# A helical minibinder for an anti-sigma factor antagonist

The target is an anti-sigma factor antagonist from a Bacteroidota bacterium: MTQHVKIHHLSPYSILSFEGIKNLDANSALRVKAEIKGLLSDKVKNVIVDLHNIQFIDSTGFGALISVLKTIKSRDGKMILSGVSDEVRELMDLMQLLSVFDLSSSLNEAESQLKP

The starting design is a 93-residue minibinder: RREELKEAFREVLSGISTEELLDRLENGDPGASYEDASPEFQRPIREIEAIVADDDDDDDDDDAERLRRLAAVMRDTLIMIGSAAAAEEEENN

Backbone model:
């Protein structure tokens, strides 16, 4: 099974990124959610989800991201989204999720927020 | 058109708390159909479809294609959220 989600541990945070997919939708979201669940060991508390390869997210894809957010919040951690395209941002605004997720202008900015 | 479509969708979502919205998005059934949605969601779905159907078919118009994609996401979202609402009511009775 080809994995589409990668994790990079940079204590005190981790970066989740996507390879080989461009959409988080009904065809991919369940697999992506399962892959992320396997990668988020109980030691991962602060995470950046780097969406720079993702061009489109539908309601199913946002459901997967909400599951990750809830997991991180249950650990008193912080989740930041980076690389959010204009189209995905418009979809987030429409879904009333801009206030739910923390978006960063760049990966570097997201990392700065999570450094001690 | 685009702004009219967004306003119709936002009005439906304004009746749902953020907590309910997140729960229904996380736990919703992507295989649900229009007929599974509770009645208060069926009318807004039809309104969204009507707004898109009023659009002329123009092969050269990238904005029209983006509008159709946007409307499809809105429609599928309302079906999923509305079917979750119907299931919750049956469990509470």
């Amino acid at each position: 099974m080809t994995q589409h989600v990668k994790i990079h541990h940079l204590s005190p945070y981790s970066i989740l990124s996507f390879e080989g997919i461009k959409n988080l939708d009904a065809n991919s979201a369940l697999r992506v959610k399962a892959e992320i669940k396997g990668l988020l060991s109980d030691k991962v508390k602060n995470v950046i989800v780097d969406l720079h390869n993702i061009q489109f997210i539908d309601s199913t894809g946002f459901g997967a991201l909400i599951s990750v957010l809830k997991t991180i919040k249950s650990r008193d951690g912080k989740m930041i989204l980076s690389g959010v395209s204009d189209e995905v941002r418009e979809l987030m605004d429409l879904m009333q999720l801009l206030s739910v997720f923390d978006l960063s202008s760049s990966l570097n900015e997201a990392e700065s927020q999570l450094k001690p | 058109r685009r702004e009219e479509l967004k306003e119709a969708f936002r009005e439906v979502l304004s009746g749902i708390s953020t907590e309910e919205l997140l729960d229904r998005l996380e736990n919703g059934d992507p295989g649900a159909s229009y007929e599974d949605a509770s009645p208060e969601f069926q009318r807004p779905i039809r309104e969204i479809e009507a707004i898109v159907a009023d659009d002329d078919d123009d092969d050269d118009d990238d904005d029209a294609e983006r509008l159709r994609r946007l409307a499809a996401v809105m429609r599928d979202t309302l079906i999923m959220i509305g079917s979750a609402a119907a299931a919750e009511e049956e469990e509470n009775n």

The site centres on a hydrophobic patch formed by the target's Leu91, Leu94 and Met95, with acidic Glu87, Glu90 and Asp93 along its rim. The binder's helices 1 and 4 cover this region, while helix 2 reaches toward the target's Ile66, Ser67 and Lys70.

All structures and outcomes here come from computational prediction, and none has been tested experimentally. Each round makes substitutions in the binder and is compared with the reference, the best design up to that point.

## Helices 1 and 4 at the acidic rim

What does Leu70→His do to the starting design? It ranks higher and becomes the reference. The leucine rests against the target's Leu94, whereas histidine hydrogen-bonds to Glu87 and lies against Glu90 and Leu91. The binder's Arg66 also gains a salt bridge to Glu90. A compact polar ring seems well suited to this boundary between acidic and hydrophobic surface.

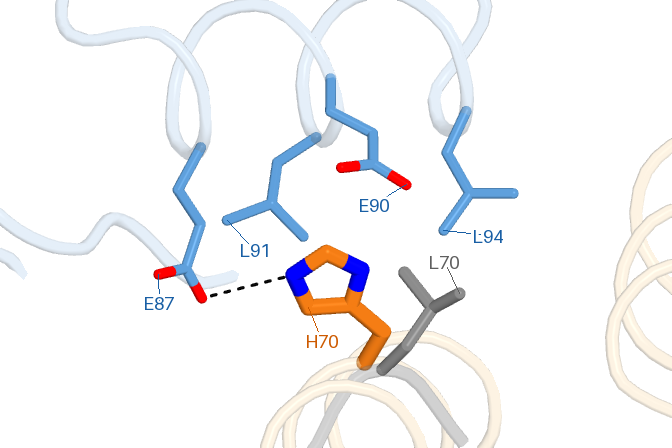
Leu70→His beside the target's Glu87, Glu90, Leu91 and Leu94, with the old side chain gray, the new one orange and target residues blue. In every panel, a dashed line is a polar contact in that particular model; only those that persist from model to model count as bonds in the text.

How does Leu13→Met + Asp62→Glu + His70→Phe + Glu88→Ala fare? Predicted affinity decreases. Phenylalanine covers the rim and reaches the target's Leu94, but it cannot hydrogen-bond to Glu87, and the binder's Arg66 loses its salt bridge. Met13 adds a backbone hydrogen bond to the target's Gln96, while positions 62 and 88 make no lasting contact. The lost polar interactions are a plausible cause, though the substitutions cannot be judged separately.

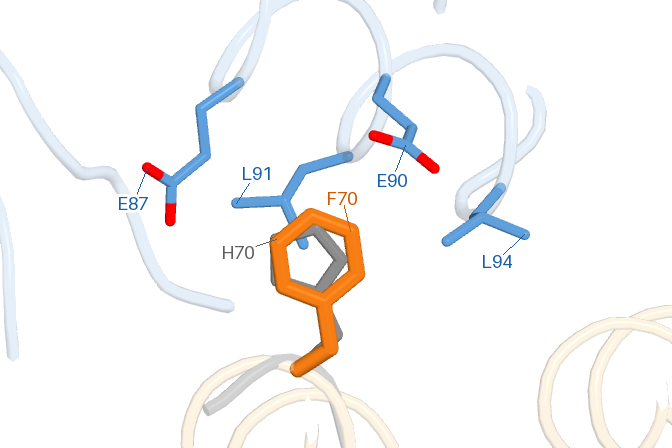
His70→Phe with the target's Glu87, Glu90, Leu91 and Leu94.

What about Phe9→Leu + Arg69→Leu + Met80→Leu? The result is inferior by the score. The binder's Phe9 sits on the target's Leu94 and Met95, which the smaller leucine only grazes. Leu69 keeps arginine's contact with the target's Phe56 but forfeits the salt bridge to Glu87, and position 80 stays marginal. Either the thinner packing or the missing charge could be responsible.

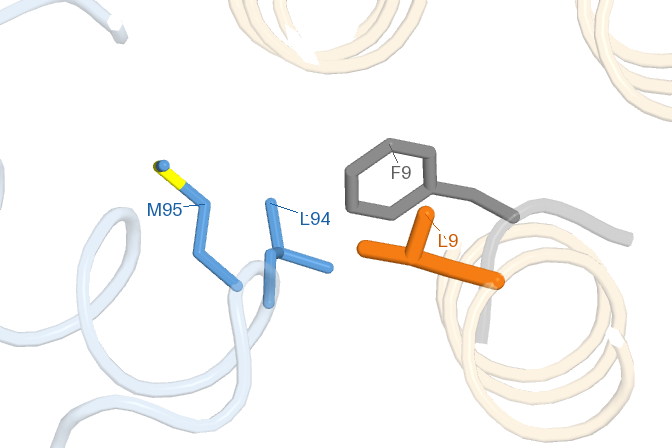
Phe9→Leu with the target's Leu94 and Met95.

What happens with His70→Trp alone? This design ranks lower. Tryptophan preserves the hydrogen bond to the target's Glu87 and the packing on Glu90 and Leu91. Nearby, however, the binder's Val73 loses Leu91 and its Lys6 loses the salt bridge to Glu90. The hydrogen bond is evidently not enough, and the larger ring may unsettle its neighbours.

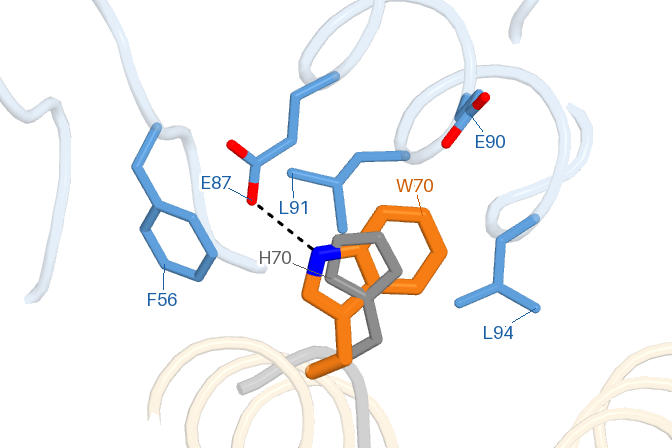
His70→Trp among the target's Phe56, Glu87, Glu90, Leu91 and Leu94.

## Helix 2 beside Met95 and the adjoining loop

Does Leu21→Met matter? The ranking is essentially unchanged. Leucine only brushes the target's Met95 and Gln96, and methionine is just as loosely placed near Leu97. Contacts on the binder's helix 1 reshuffle without net benefit.

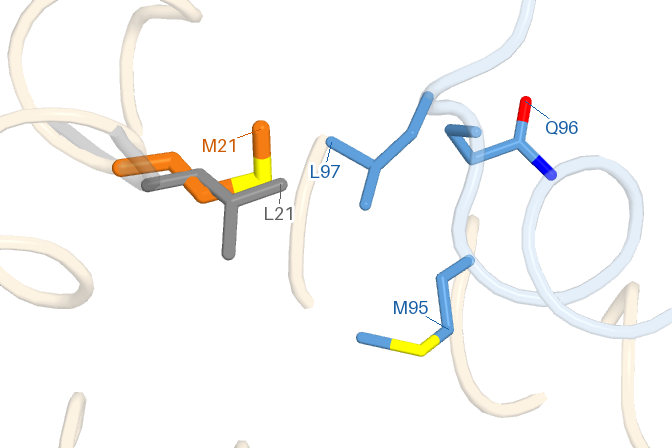
Leu21→Met near the target's Met95, Gln96 and Leu97.

And Leu21→Tyr? Predicted affinity increases, so Tyr21 joins the reference. Where leucine scarcely reaches the target, tyrosine leans on Leu97 and hydrogen-bonds to the backbone of Met95. Helix 1 shifts much as it does with methionine, which points to the ring and its hydroxyl as the likely source of the gain.

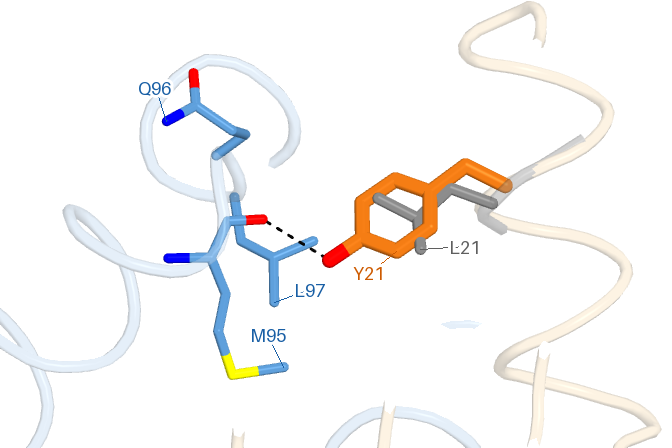
Leu21→Tyr near the target's Met95, Gln96 and Leu97.

## Both flanks of the hydrophobic patch

Where does Lys6→Ser + Leu13→Arg + Arg66→Leu + His70→Gly land? It ranks far lower. Ser6 and Leu66 give up salt bridges to the target's Asp93 and Glu90, respectively, and Arg13 has little of leucine's contact with Gln96. Glycine, with no side chain, loses histidine's hydrogen bond to Glu87 and nearly all its packing. Stripping charge and bulk from the rim together probably explains the size of the drop.

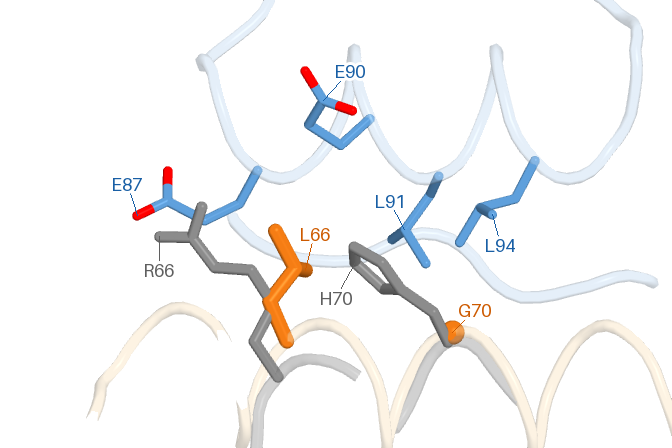
His70→Gly + Arg66→Leu opposite the target's Glu87, Glu90, Leu91 and Leu94.

What is the effect of Leu25→Phe? Predicted affinity holds about level. The ring keeps leucine's contacts with the target's Ser59 and Ile66, and exchanges Leu97 for Phe62, Gly63 and Met95. There appears to be room for it, but touching more residues brings no advantage.

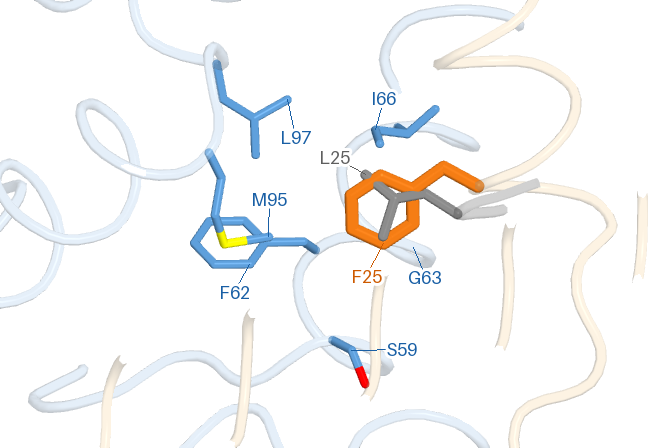
Leu25→Phe among the target's Ser59, Phe62, Gly63, Ile66, Met95 and Leu97.

How does the binder respond to Arg10→Tyr + Leu22→Trp + Leu25→Tyr? Predicted affinity decreases sharply. Tyr10 touches the target's Gln96 as arginine does. Trp22 keeps Ile66 but loses Val100, and Tyr25 trades Ser59 and Leu97 for Phe62 and Gly63. Since phenylalanine is tolerated at 25, the trouble may be the added hydroxyl or crowding between neighbouring aromatics, though this round isolates neither.

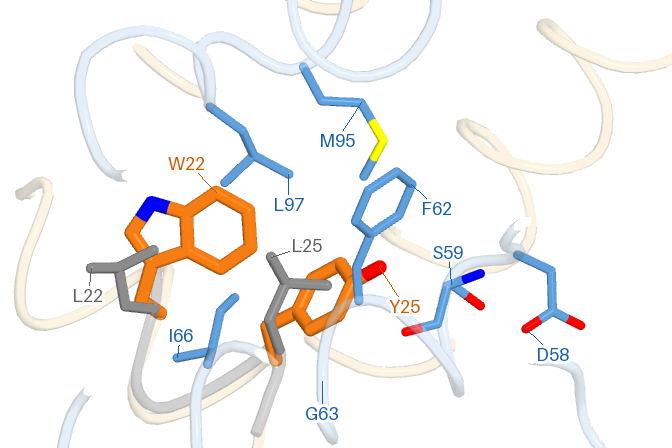
Leu25→Tyr + Leu22→Trp near the target's Ser59, Phe62, Gly63, Ile66 and Leu97.

What comes of Asp23→Gln + His70→Tyr + Met74→Tyr? The combination ranks lower. Neutral Gln23 loses aspartate's salt bridge to the target's Lys70. The binder's Tyr70 hydrogen-bonds to Glu90 but lets go of Glu87 and Leu91, while Tyr74 stays on Leu94 and adds a hydrogen bond to its backbone. The new bonds apparently do not repay the losses, which include Tyr21's contact with the target's Leu97.

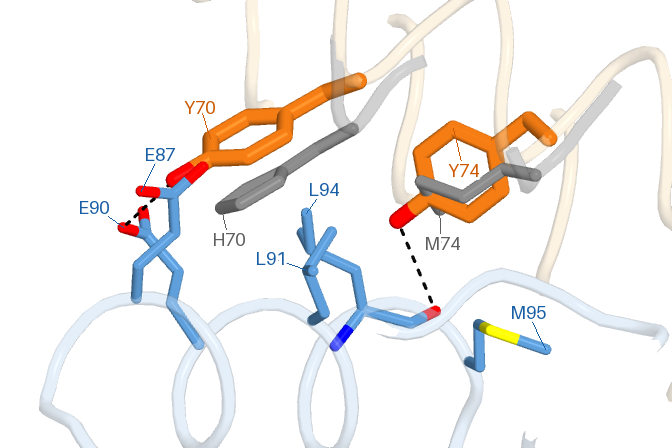
His70→Tyr + Met74→Tyr with the target's Glu87, Glu90, Leu91, Leu94 and Met95.

## Side chains facing Leu94, Glu90 and Ile66

How does Lys6→Arg + Met74→Leu + Met80→Ile compare? It is superior by the score, and all three substitutions are carried forward. Arg6 retains lysine's salt bridge to the target's Asp93 and its contact with Leu94. Leu74 touches both Leu94 and Met95, where methionine reaches only Leu94, and Ile80 remains peripheral. Better coverage of the hydrophobic patch is a reasonable guess, but the credit belongs to the set.

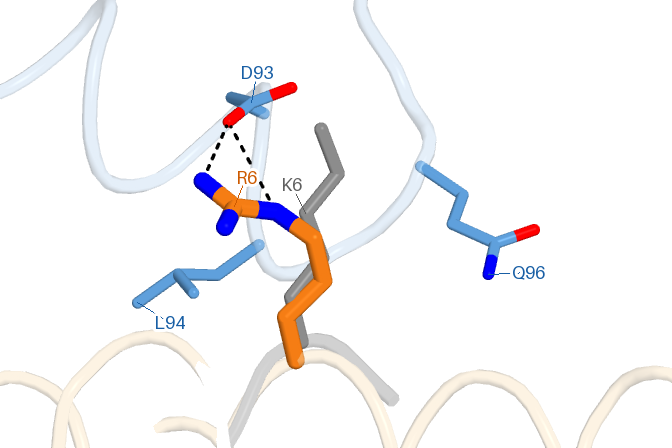
Lys6→Arg beside the target's Asp93, Leu94 and Gln96.

Does Arg66→Lys make a difference? There is no appreciable change in rank. Lysine, like arginine, lies against the target's Glu87 and forms a salt bridge with Glu90, so either long, positive side chain seems to serve.

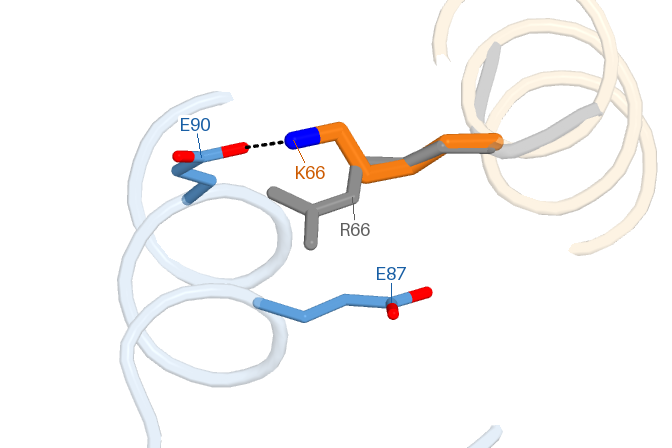
Arg66→Lys facing the target's Glu87 and Glu90.

What does Leu22→Ile bring? The design roughly ties with the reference. Both isomers fit against the target's Ile66 and Val100. Hydrogen bonds from the binder's Val73 and Thr77 to the target's Ser59 also appear, without lifting the ranking.

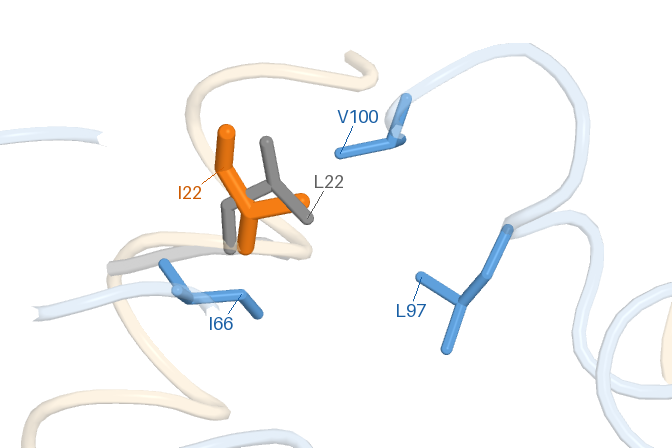
Leu22→Ile with the target's Ile66, Leu97 and Val100.

And if the change is Leu22→Ile + Glu26→Gln + Leu74→Met? Predicted affinity stays about the same. Gln26 keeps glutamate's packing and its hydrogen bond to the target's Ser67, and replaces the salt bridge to Lys70 with a hydrogen bond. Ile22 additionally touches that lysine, while Met74 loses Met95. The charge at 26 therefore looks dispensable in this setting, and the result cautions against crediting Leu74 alone for the earlier gain.

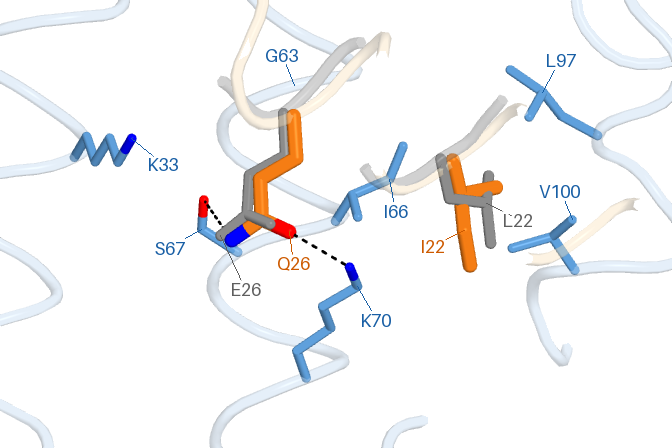
Glu26→Gln + Leu22→Ile near the target's Ile66, Ser67, Lys70 and Val100.

What follows from Leu13→Met + Ser38→His + Arg66→Lys + Ala85→Val? This set ranks higher and becomes the reference. Met13 touches the target's Gln96 as leucine does, Lys66 repeats arginine's contacts, and positions 38 and 85 have no persistent partner on the target. The hydrogen bonds to the target's Ser59 appear again, but both they and Lys66 have already been seen without a gain. The contacts do not explain this improvement.

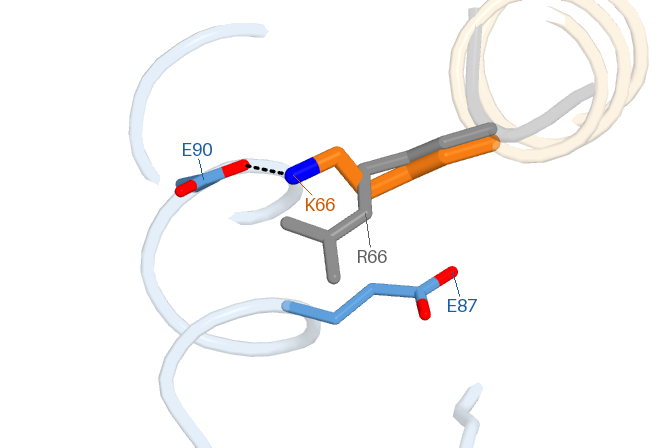
Arg66→Lys facing the target's Glu87 and Glu90.

## The outer surface and the edges of the site

What does Ala50→Arg + Asp57→Gly + Glu65→Arg do? It leaves the ranking about where it is. None of these binder positions engages the target consistently, before or after, and the more positive net charge brings no benefit. The hydrogen bonds to the target's Ser59 disappear at no evident cost, again suggesting that they matter little.

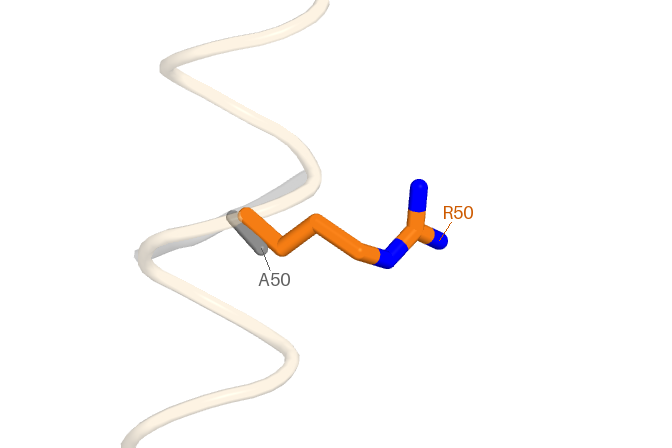
Ala50→Arg, with no target residue close enough to be drawn.

How does Phe9→Arg + Glu26→Ser + Arg69→Lys + Asp76→Ser perform? It is far inferior by the score. Arg9 leaves the target's Met95, where phenylalanine sits, and hydrogen-bonds to the backbone of Asp93 and Leu94. The short Ser26 loses Ser67 and the salt bridge to Lys70, although it hydrogen-bonds to Lys70 and Lys33. Lys69 preserves arginine's contacts, and Ser76 gains a hydrogen bond to the target's Ser59. With the binder's Arg2 and Arg6 also slipping off Leu94, the new polar contacts seem a poor exchange for lost packing.

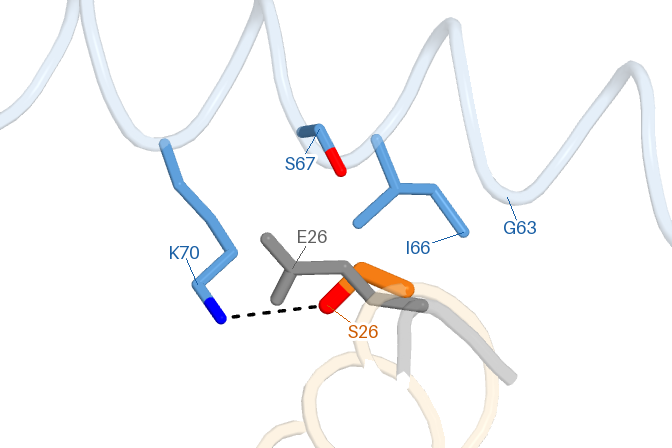
Glu26→Ser with the target's Gly63, Ile66, Ser67 and Lys70.

What is the outcome of Phe9→Leu + Leu22→Ala + Arg69→Trp? Predicted affinity decreases by a wide margin. Leu9 still reaches the target's Met95, but Ala22 is too short to keep Val100. Trp69 spreads over Phe56, Glu87 and Leu91 at the expense of the salt bridge, while the binder's His70 loses Glu87 and its Val73 loses Phe56. The bulky ring may displace these neighbours, compounding the gap left at 22.

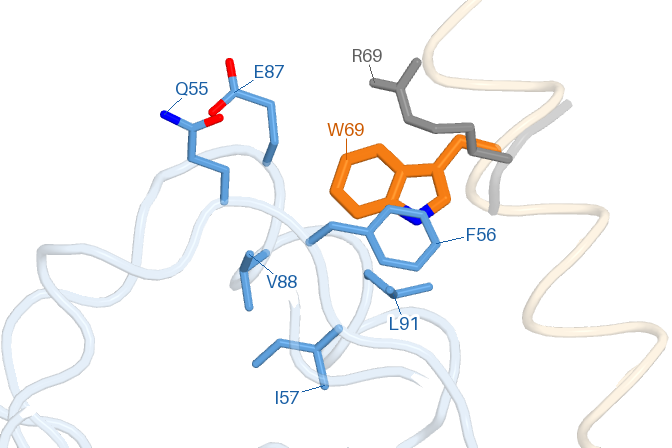
Arg69→Trp among the target's Phe56, Ile57, Glu87, Val88 and Leu91.

Does Ser83→Ala shift anything? The design ranks about level, and the reference stands. Neither side chain makes sustained contact with the target, so the hydroxyl appears unimportant to the interface.

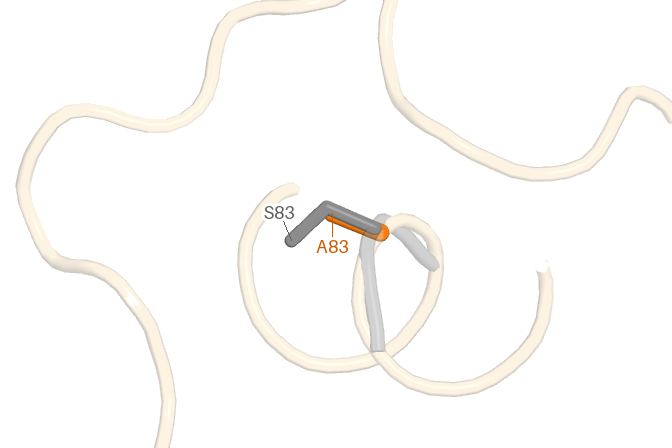
Ser83→Ala, with no target residue near enough to be shown.

## What this target wants from a binder

The best design overall comes from the Leu13→Met + Ser38→His + Arg66→Lys + Ala85→Val round and also carries His70, Tyr21, Arg6, Leu74 and Ile80. It ranks far higher than the start, and its interface is predicted with confidence.

Its sequence is: RREELREAFREVMSGISTEEYLDRLENGDPGASYEDAHPEFQRPIREIEAIVADDDDDDDDDDAEKLRRHAAVLRDTLIIIGSAVAAEEEENN

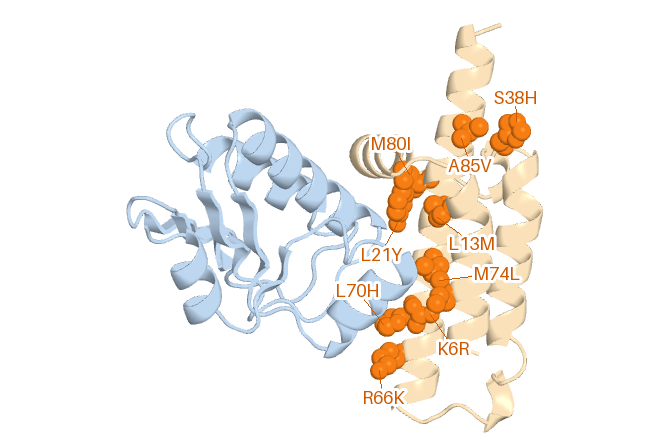
The final complex, with the target pale blue, the binder pale orange and side chains that differ from the start shown as orange spheres.

The predictions favor a hydrophobic centre with matching polar groups around it. The binder's Phe9, Val73 and Leu74 cover the target's Leu91, Leu94 and Met95 patch. The clearest individual preferences are histidine at binder position 70, a compact ring that hydrogen-bonds to the target's Glu87, and tyrosine at 21, which reaches Leu97 and the backbone of Met95.

Along the acidic rim, the predictions favor long, positive side chains at binder positions 2, 6, 66 and 69, with lysine and arginine equivalent at 66. On helix 2, they favor leucine or isoleucine at 22 and leucine or phenylalanine at 25, against the target's Ile66. Glutamate or glutamine at 26 reaches the target's Ser67 and Lys70, and the binder's Asp23 pairs with that same lysine.

Tryptophan at binder position 70 is disfavored on its own. Other warnings come from combined substitutions and are less certain: avoid removing the rim's positive charges, replacing Phe9, shortening 22 or 26, or crowding 22 and 25 with large aromatics together. Extra hydrogen bonds are not reliably rewarded, especially when packing or salt bridges are lost to make them.